Substitutions in a minibinder against a Rhodobacterales metal-binding protein

The target, a metal-binding protein from Rhodobacterales: MQDEPALLSVCTTCRDGREKDTGARGGSRLAKAIHARLDELIAAGATLRGVTCMSQCKRPCIVSLCQDERFTYVFGDLDPERPEHIDALLDLVARYKEAPEGFLGRTDRPEPLRANILGRFPPTRSASLLVTHLDPIAAE

The starting binder, 72 residues long: QMSKAQEELMALFFEMNGEMHGQDPKEKKKTFEKYLPKFMELAKKYKAGLVAMEPDPEDPDLPGGVMMRPAS

The predicted pose of the binder on its target:
């Protein structure tokens, strides 16, 4: 049984409109909030990485969760000052590690992470019947 | 180069995601179908395959998903 960690990435450059009051970007505050619970994240099966914004900060704050051969998730609307959002991310990681290919349907995700999903991207090779493999060159 | 390809794919994907905002599942499926040829054209530009998932009516907030598959 493979025990490689998943990777939880936080966009540290996202602005959530609280920068004047807090002195820091929302993404930086989210990364700090998750890092304060790093032992719990590692126990759930993931490591933490900060990344620069990939022009998707229309629904700040943004995280992604990925691992080779598993689905990749992107979530927005995360609030660094709501502990239930951090709780949900830790719970999500545990569920992600248990699920085949990391596939999680809506009800498999904790409730704070249902409406704010921005994408669920398949691995390049997937056994899922929901996935279509297309070859643009062969599609004439 | 695959990192540039994925960047362009994600930009196009999130353009579609913005268009889908507020659409019901049938409308989202139609929007995804409208964008699918654009995703295919981008994959063709980078000589890559495309892995795709349609919007799932049982997950109404999810716009579907796409990923480039390296040529080899």
């Amino acid at each position: 049984m493979q025990d490689e960690p998943a990777l939880l990435s936080v966009c540290t450059t996202c602005r959530d409109g609280r920068e004047k009051d807090t002195g820091a970007r929302g993404g930086s505050r989210l990364a700090k909030a998750i890092h304060a619970r790093l032992d719990e994240l590692i126990a759930a099966g993931a490591t933490l990485r900060g990344v620069t914004c990939m022009s998707q900060c229309k629904r700040p704050c943004i995280v992604s969760l990925c691992q080779d051969e598993r689905f990749t998730y992107v979530f927005g609307d995360l609030d660094p000052e709501r502990p239930e959002h951090i709780d949900a991310l830790l719970d999500l990681v545990a569920r992600y590690k248990e699920a085949p290919e990391g596939f999680l349907g809506r009800t498999d995700r904790p409730e704070p992470l249902r409406a704010n999903i921005l994408g669920r991207f398949p691995p390049t090779r997937s056994a899922s019947l929901l996935v279509t493999h297309l070859d643009p060159i062969a599609a004439e | 180069q695959m990192s540039k390809a994925q960047e362009e794919l994600m930009a196009l994907f999130f353009e579609m995601n913005g268009e889908m905002h507020g659409q019901d599942p049938k409308e989202k499926k139609k929007t995804f179908e409208k964008y699918l040829p654009k995703f295919m054209e981008l994959a063709k530009k980078y000589k890559a395959g495309l892995v795709a998932m349609e919007p799932d009516p049982e997950d109404p907030d999810l716009p579907g998903g796409v990923m480039m598959r390296p040529a080899s």

The site centres on target strand residues L118 to F121 and T132 to L134, with neighbouring loops and target R106 and R109. The binder's first helix lies against target L118, G119 and F121, and its second reaches target L134 and P136. Its first strand pairs with the target backbone at T132 and L134, the following loop faces target R106 and R120, and its second strand passes target P122 and T124.

All structures and binding effects described here are computed predictions, not measurements.

1. How does the F13H design stack up against the starting binder? Prediction: far behind it. F13, in the binder's first helix, rests against target G119 and F121, and with histidine there, no reliable bound arrangement emerges. Glycine leaves the target backbone exposed to a flat ring, and the smaller, more polar histidine probably covers this patch poorly.

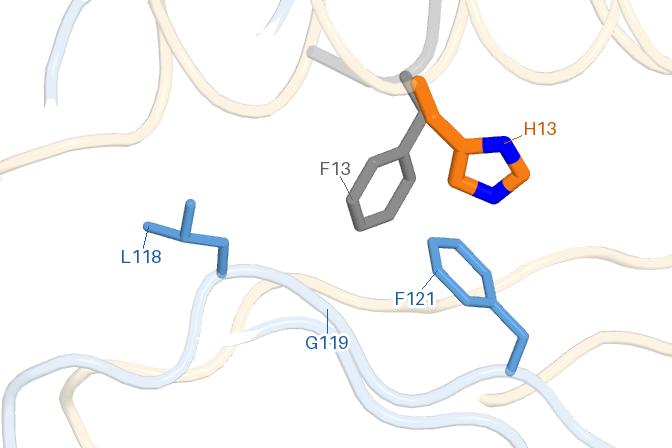
F13H beside target L118, G119 and F121, with the old side chain gray, the new one orange and target residues blue. Throughout, dashed lines are the polar contacts of just the one model drawn; only those that persist from model to model count as bonds in the text.

2. What outcome do you expect from F13E for complex formation? Prediction: complex formation is strongly disfavoured relative to the start. The same ring is removed, and again the binder cannot be placed with confidence. Glutamate would likely have to shed water to lie against target G119 and F121, neither of which can compensate its charge.

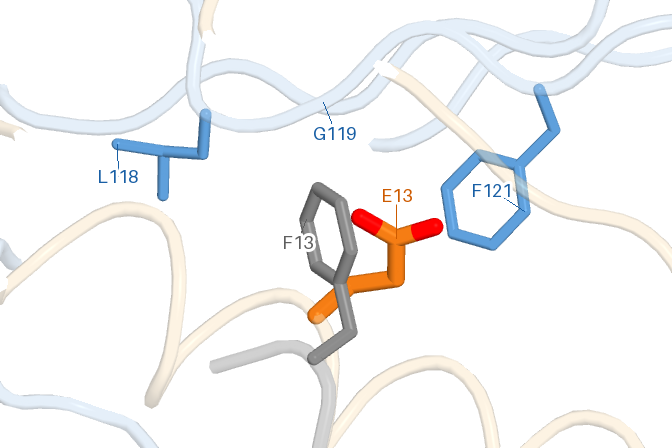
F13E with target L118, G119 and F121.

3. How does F14I fare against the target? Prediction: worse than the starting binder. F14, also in the first helix, packs against target L118, whereas isoleucine only grazes target S55. Binder L36 gains a contact with target L134, but the design still falls behind. The shorter, branched side chain seems unable to reach the surface that the ring covers.

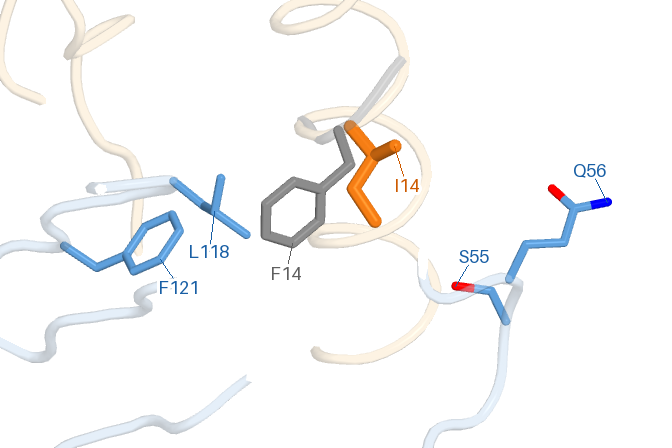
F14I among target S55, Q56, L118 and F121.

4. If the starting binder acquires G49T, which way does binding move? Prediction: upward. G49, in the binder's first strand, only brushes target L134 and P136. Threonine packs against target H133 and hydrogen-bonds to target D135, while binder R69 gains a hydrogen bond to the backbone of target T124. Threonine also suits strands better than glycine does, which may steady this segment. G49T is carried forward.

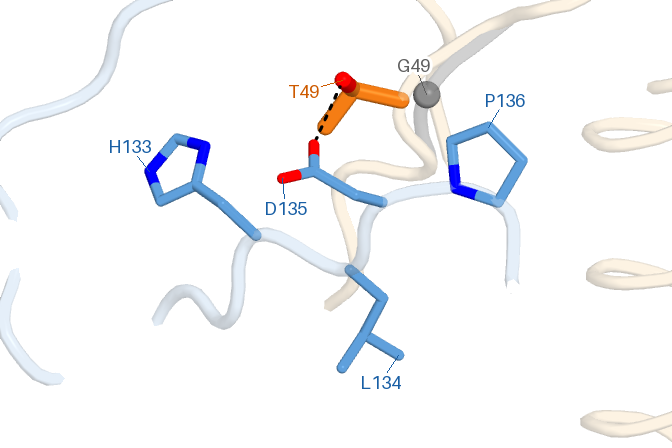
G49T alongside target H133, L134, D135 and P136.

5. Is L62K likely to harm binding, compared with the best design so far? Prediction: yes, severely. L62, in the binder's loop, lies against target I117, G119 and R120, and the lysine design has no dependable bound structure. A plausible cause is repulsion, since the new positive charge would sit beside target R120.

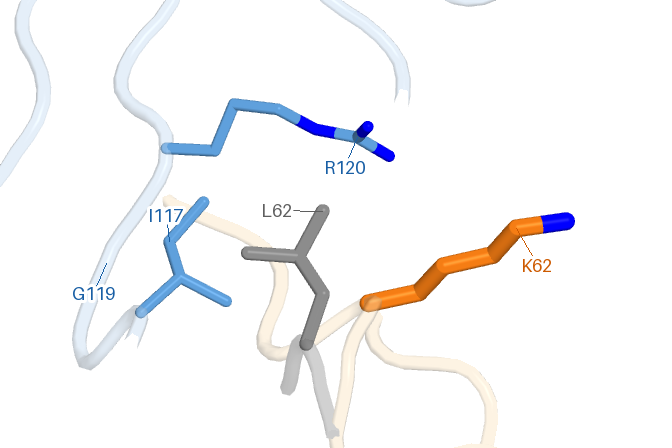
L62K with target I117, G119 and R120.

6. Briefly, what does V51Y do to binding? Prediction: impairs it greatly. V51, in the binder's first strand, nestles among target P122, T124 and H133. Tyrosine touches target T124, V131 and H133 and hydrogen-bonds to the T124 backbone, but loses target P122. Binder T49 also comes off target H133, and binder R69 loses its hydrogen bonds to target T124 and H133. The large ring appears to make its contacts at its neighbours' expense.

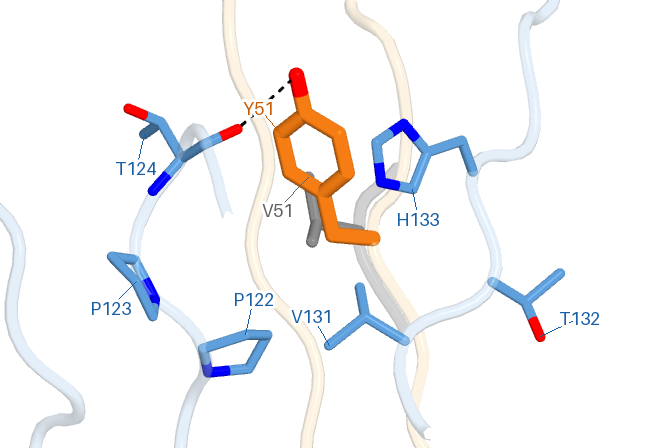
V51Y among target P122, T124, V131 and H133.

7. How does L50Y stack up against the best design so far? Prediction: far behind it. Binder L50 pairs backbone to backbone with target L134 and also packs against it. With tyrosine, the complex cannot be modelled confidently. A bulky ring may not fit where the strands meet, which would endanger the backbone pairing too.

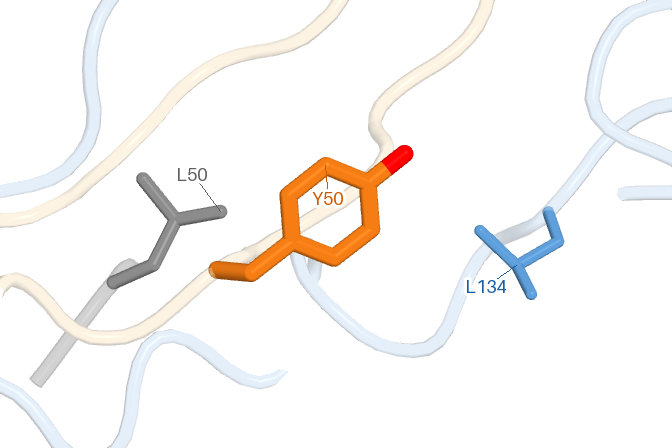
L50Y next to target L134.

8. What do you expect V66A to do to complex formation? Prediction: complex formation is disfavoured. At this position in the binder's second strand, valine and alanine alike make only glancing contact with target F121 and P122. The difference appears elsewhere, as binder F14 loses the contact it has with target F121 in the best design so far. Valine may therefore help indirectly, by supporting the first helix.

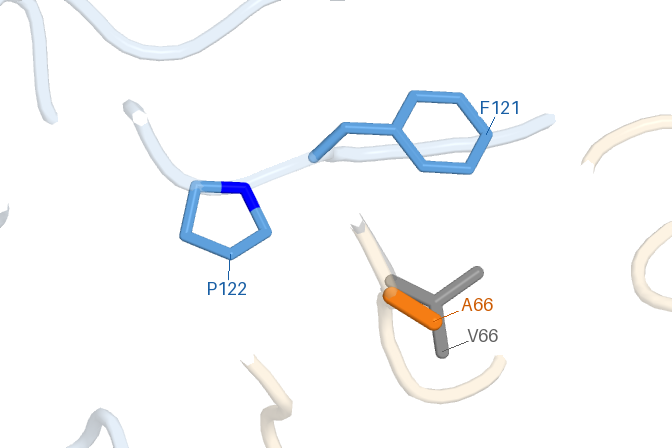
V66A near target F121 and P122.

9. How does D59F fare compared with the best design so far? Prediction: much worse. D59, in the binder's loop, forms salt bridges with target R106, R109 and R120. The phenylalanine design finds no convincing position on the target. The likely reason is that a large neutral ring cannot replace a compact negative charge amid these arginines.

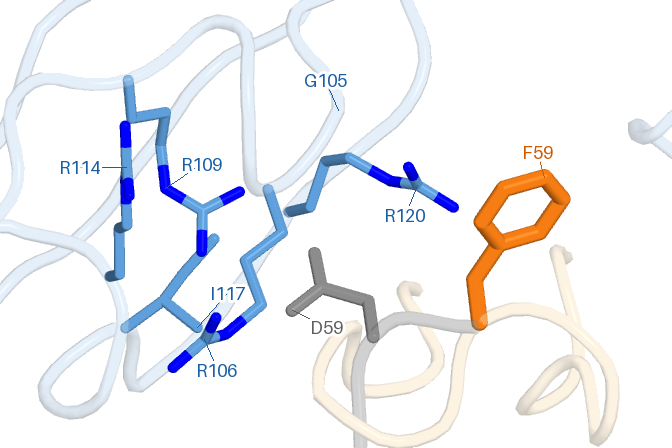
D59F with target R106, R109, R114 and R120.

10. If the best design so far acquires G65E, which way does binding move? Prediction: sharply downward. G65, in the binder's second strand, scarcely touches target R120, F121 and P122, yet glutamate leaves the binding mode unresolved. Those faint contacts do not explain the loss. There may be no room for a side chain, or the backbone may need a shape that glycine adopts easily.

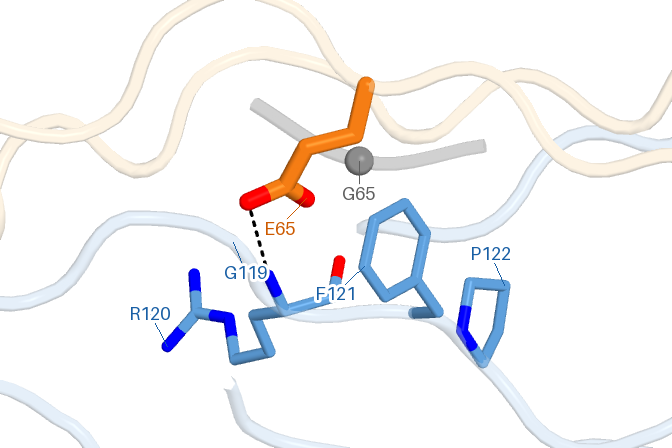
G65E beside target G119, R120, F121 and P122.

11. Is D56K likely to harm binding? Prediction: no, it is likely beneficial. In the binder's loop, D56 only skims target R120, and lysine only skims target L130, so direct contacts offer little explanation. Elsewhere, binder G64 gains a backbone hydrogen bond with target R120, and binder M67 shifts from target P122 to F121. The loop may settle into better pairing with the target strand. D56K is kept, making G49T+D56K the best design so far.

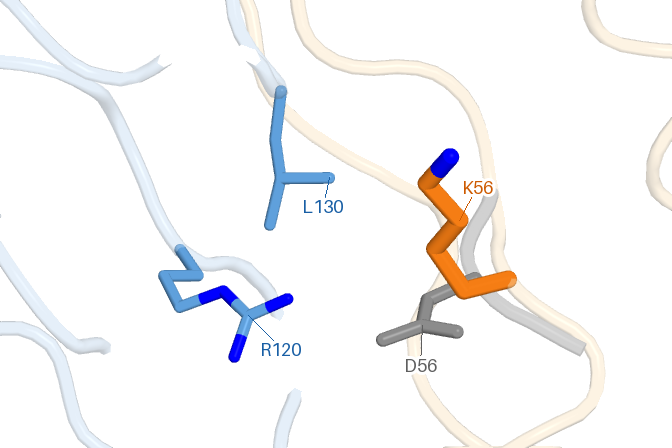
D56K near target R120 and L130.

12. Briefly, what does L50F do to binding? Prediction: impairs it greatly. Leucine's packing and backbone pairing with target L134 give way to a complex too uncertain to interpret. Phenylalanine lacks tyrosine's hydroxyl and is also strongly disfavoured, which points to the size or shape of the ring as the problem at binder position 50.

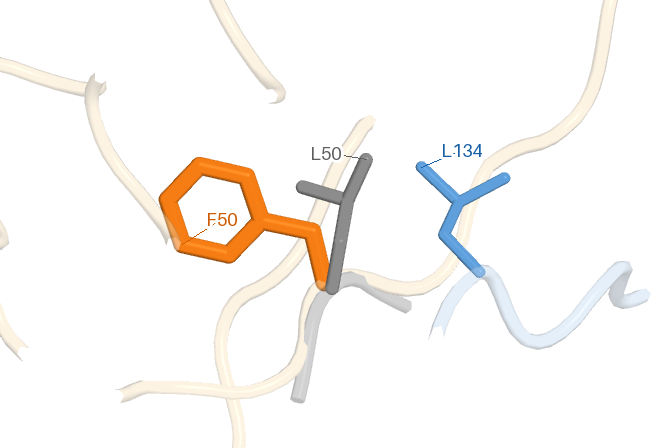
L50F next to target L134.

13. How does M10T stack up against the best design so far? Prediction: behind it. M10 reaches from the binder's first helix to target F121, while threonine makes no lasting contact with the target. Binder M67 loses its hold on target F121 as well. Methionine's long, flexible, nonpolar chain probably spans a gap that threonine cannot.

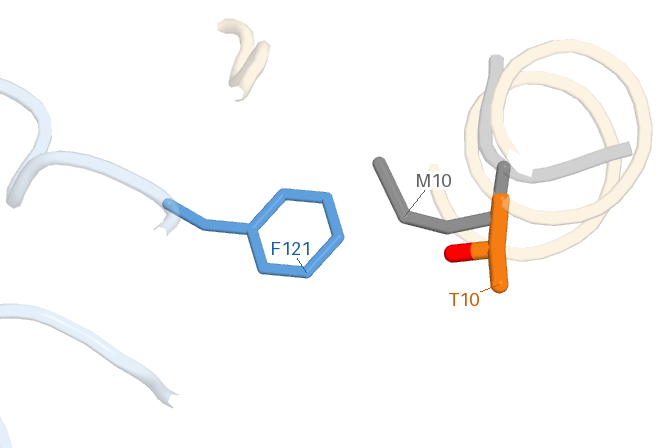
M10T with target F121.

14. What outcome do you expect from L62D for complex formation? Prediction: complex formation is strongly favoured. Aspartate gives up leucine's contact with target G119, but still packs against target I117 and R120 and adds a salt bridge to the latter. Binder M53 also comes to rest on target R120. Together with the lysine result, this suggests that the loop position responds to charge, even though a hydrophobic residue can pack there. The best design so far becomes G49T+D56K+L62D.

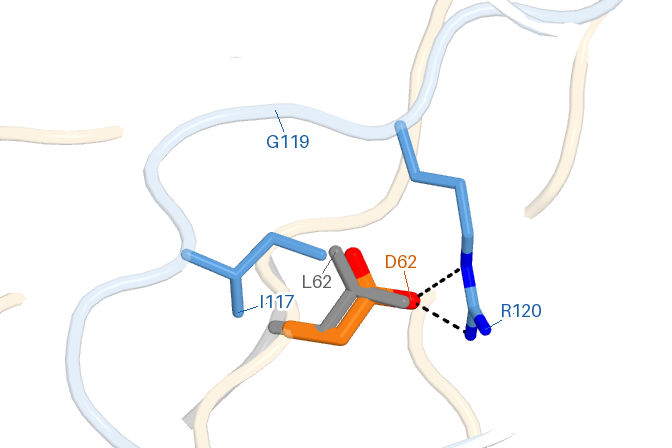
L62D with target I117, G119 and R120.

15. How does M40L fare against the target? Prediction: about as well as the best design so far. M40, in the binder's second helix, touches target L134 and P136, and leucine retains only the L134 contact. The reach from this position to target P136 thus seems dispensable. The substitution is not carried forward.

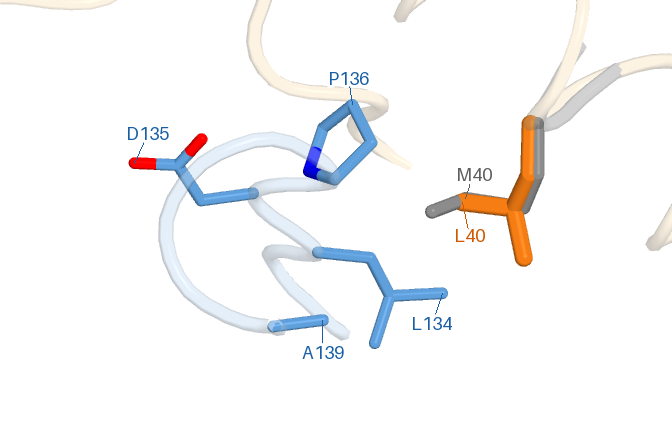
M40L near target L134, D135, P136 and A139.

16. If the best design so far acquires F13L, which way does binding move? Prediction: steeply downward. Without the phenyl ring on target G119 and F121, the binder again has no trustworthy placement. Leucine is hydrophobic and histidine is aromatic, yet neither stands in for F13, so this position probably needs size, flatness and nonpolar character together.

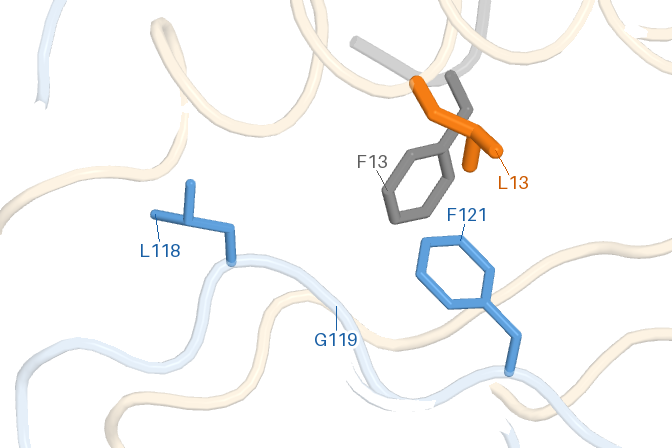
F13L with target L118, G119 and F121.

17. Is T49E likely to harm binding? Prediction: yes, severely. In the best design so far, binder T49 lies against target H133 and L134, and with glutamate, how the chains meet becomes uncertain. The added negative charge may be repelled by nearby target D135, and glutamate may also support the strand less well than threonine.

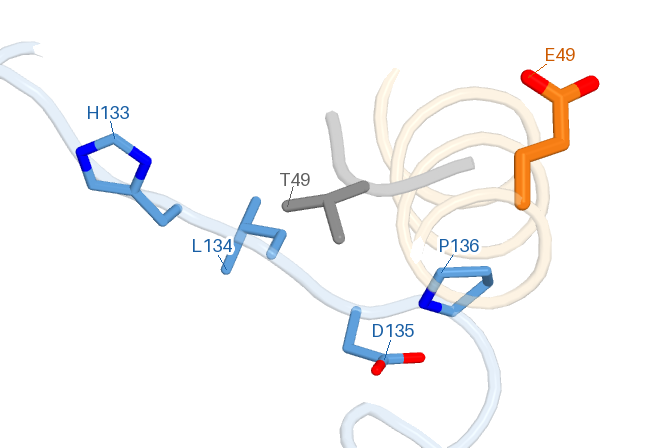
T49E overlaid on the earlier design's pose, with target H133, L134, D135 and P136.

18. Briefly, what does R69H do to binding? Prediction: impairs it. R69, in the binder's second strand, packs against target T124 and R125 and hydrogen-bonds to target H133 and the T124 backbone. Histidine keeps only the packing with target T124, and binder M67 loses target F121. Arginine's reach and hydrogen bonds apparently outweigh the cost of sitting near the like charge of target R125.

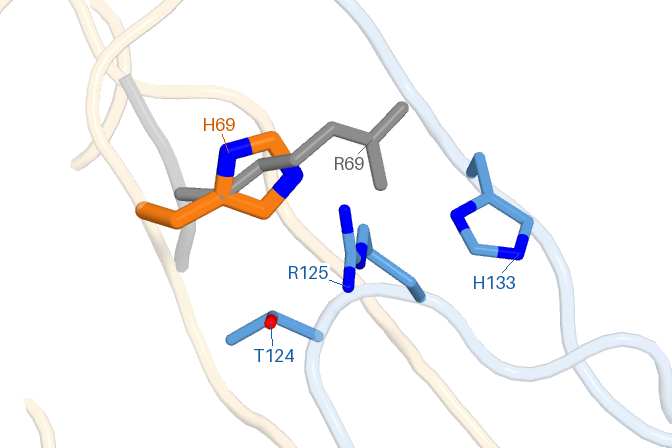
R69H beside target T124, R125 and H133.

19. How does V51Q stack up against the best design so far? Prediction: far behind it. Valine fits against target P122, T124 and H133, whereas glutamine yields no well-defined complex. Taken with the tyrosine result, this suggests that binder position 51 suits a compact, nonpolar side chain that favours a strand.

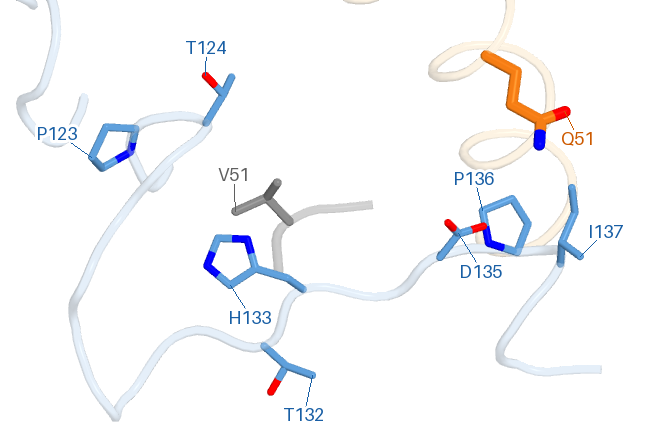
V51Q overlaid on the earlier design's pose, with target P123, T124, T132 and H133.

The best design overall is G49T+D56K+L62D, which has a confidently modelled interface and is predicted to bind far better than the starting binder.

Its sequence: QMSKAQEELMALFFEMNGEMHGQDPKEKKKTFEKYLPKFMELAKKYKATLVAMEPKPEDPDDPGGVMMRPAS

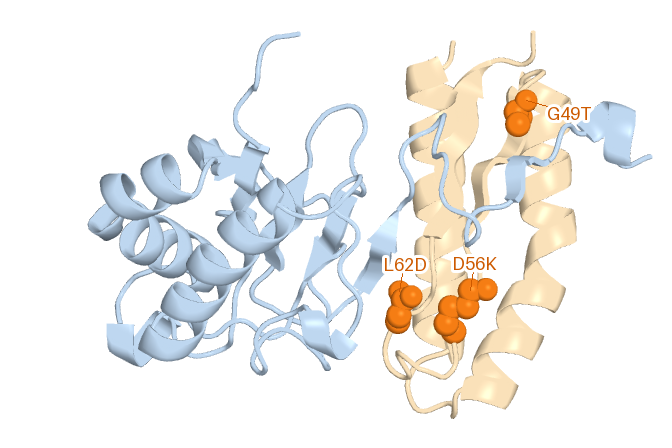
The whole final complex, with the target pale blue, the binder pale orange and the side chains of G49T+D56K+L62D as orange spheres.

Against this target, the predictions favour an acidic binder loop facing target R106, R109 and R120. Binder D59, D61 and D62 supply the salt bridges, and a ring at 59 or a lysine at 62 is strongly disfavoured. The preference is local: at binder position 56, which hardly meets the target, lysine is preferred to aspartate.

Over target L118, G119 and F121, the predictions favour long or aromatic nonpolar side chains on the binder's first helix, above all F13, supported by M10 and F14. Shorter or more polar replacements are best avoided.

Along target T132 to L134, they favour a paired binder strand with modestly sized side chains: threonine at 49, leucine at 50 and valine at 51, with binder R69 hydrogen-bonding alongside. They argue against glutamate at 49, aromatic rings at 50, and tyrosine or glutamine at 51. Binder position 40 accepts either methionine or leucine, while G65 and V66 appear worth keeping despite their slight contact with the target.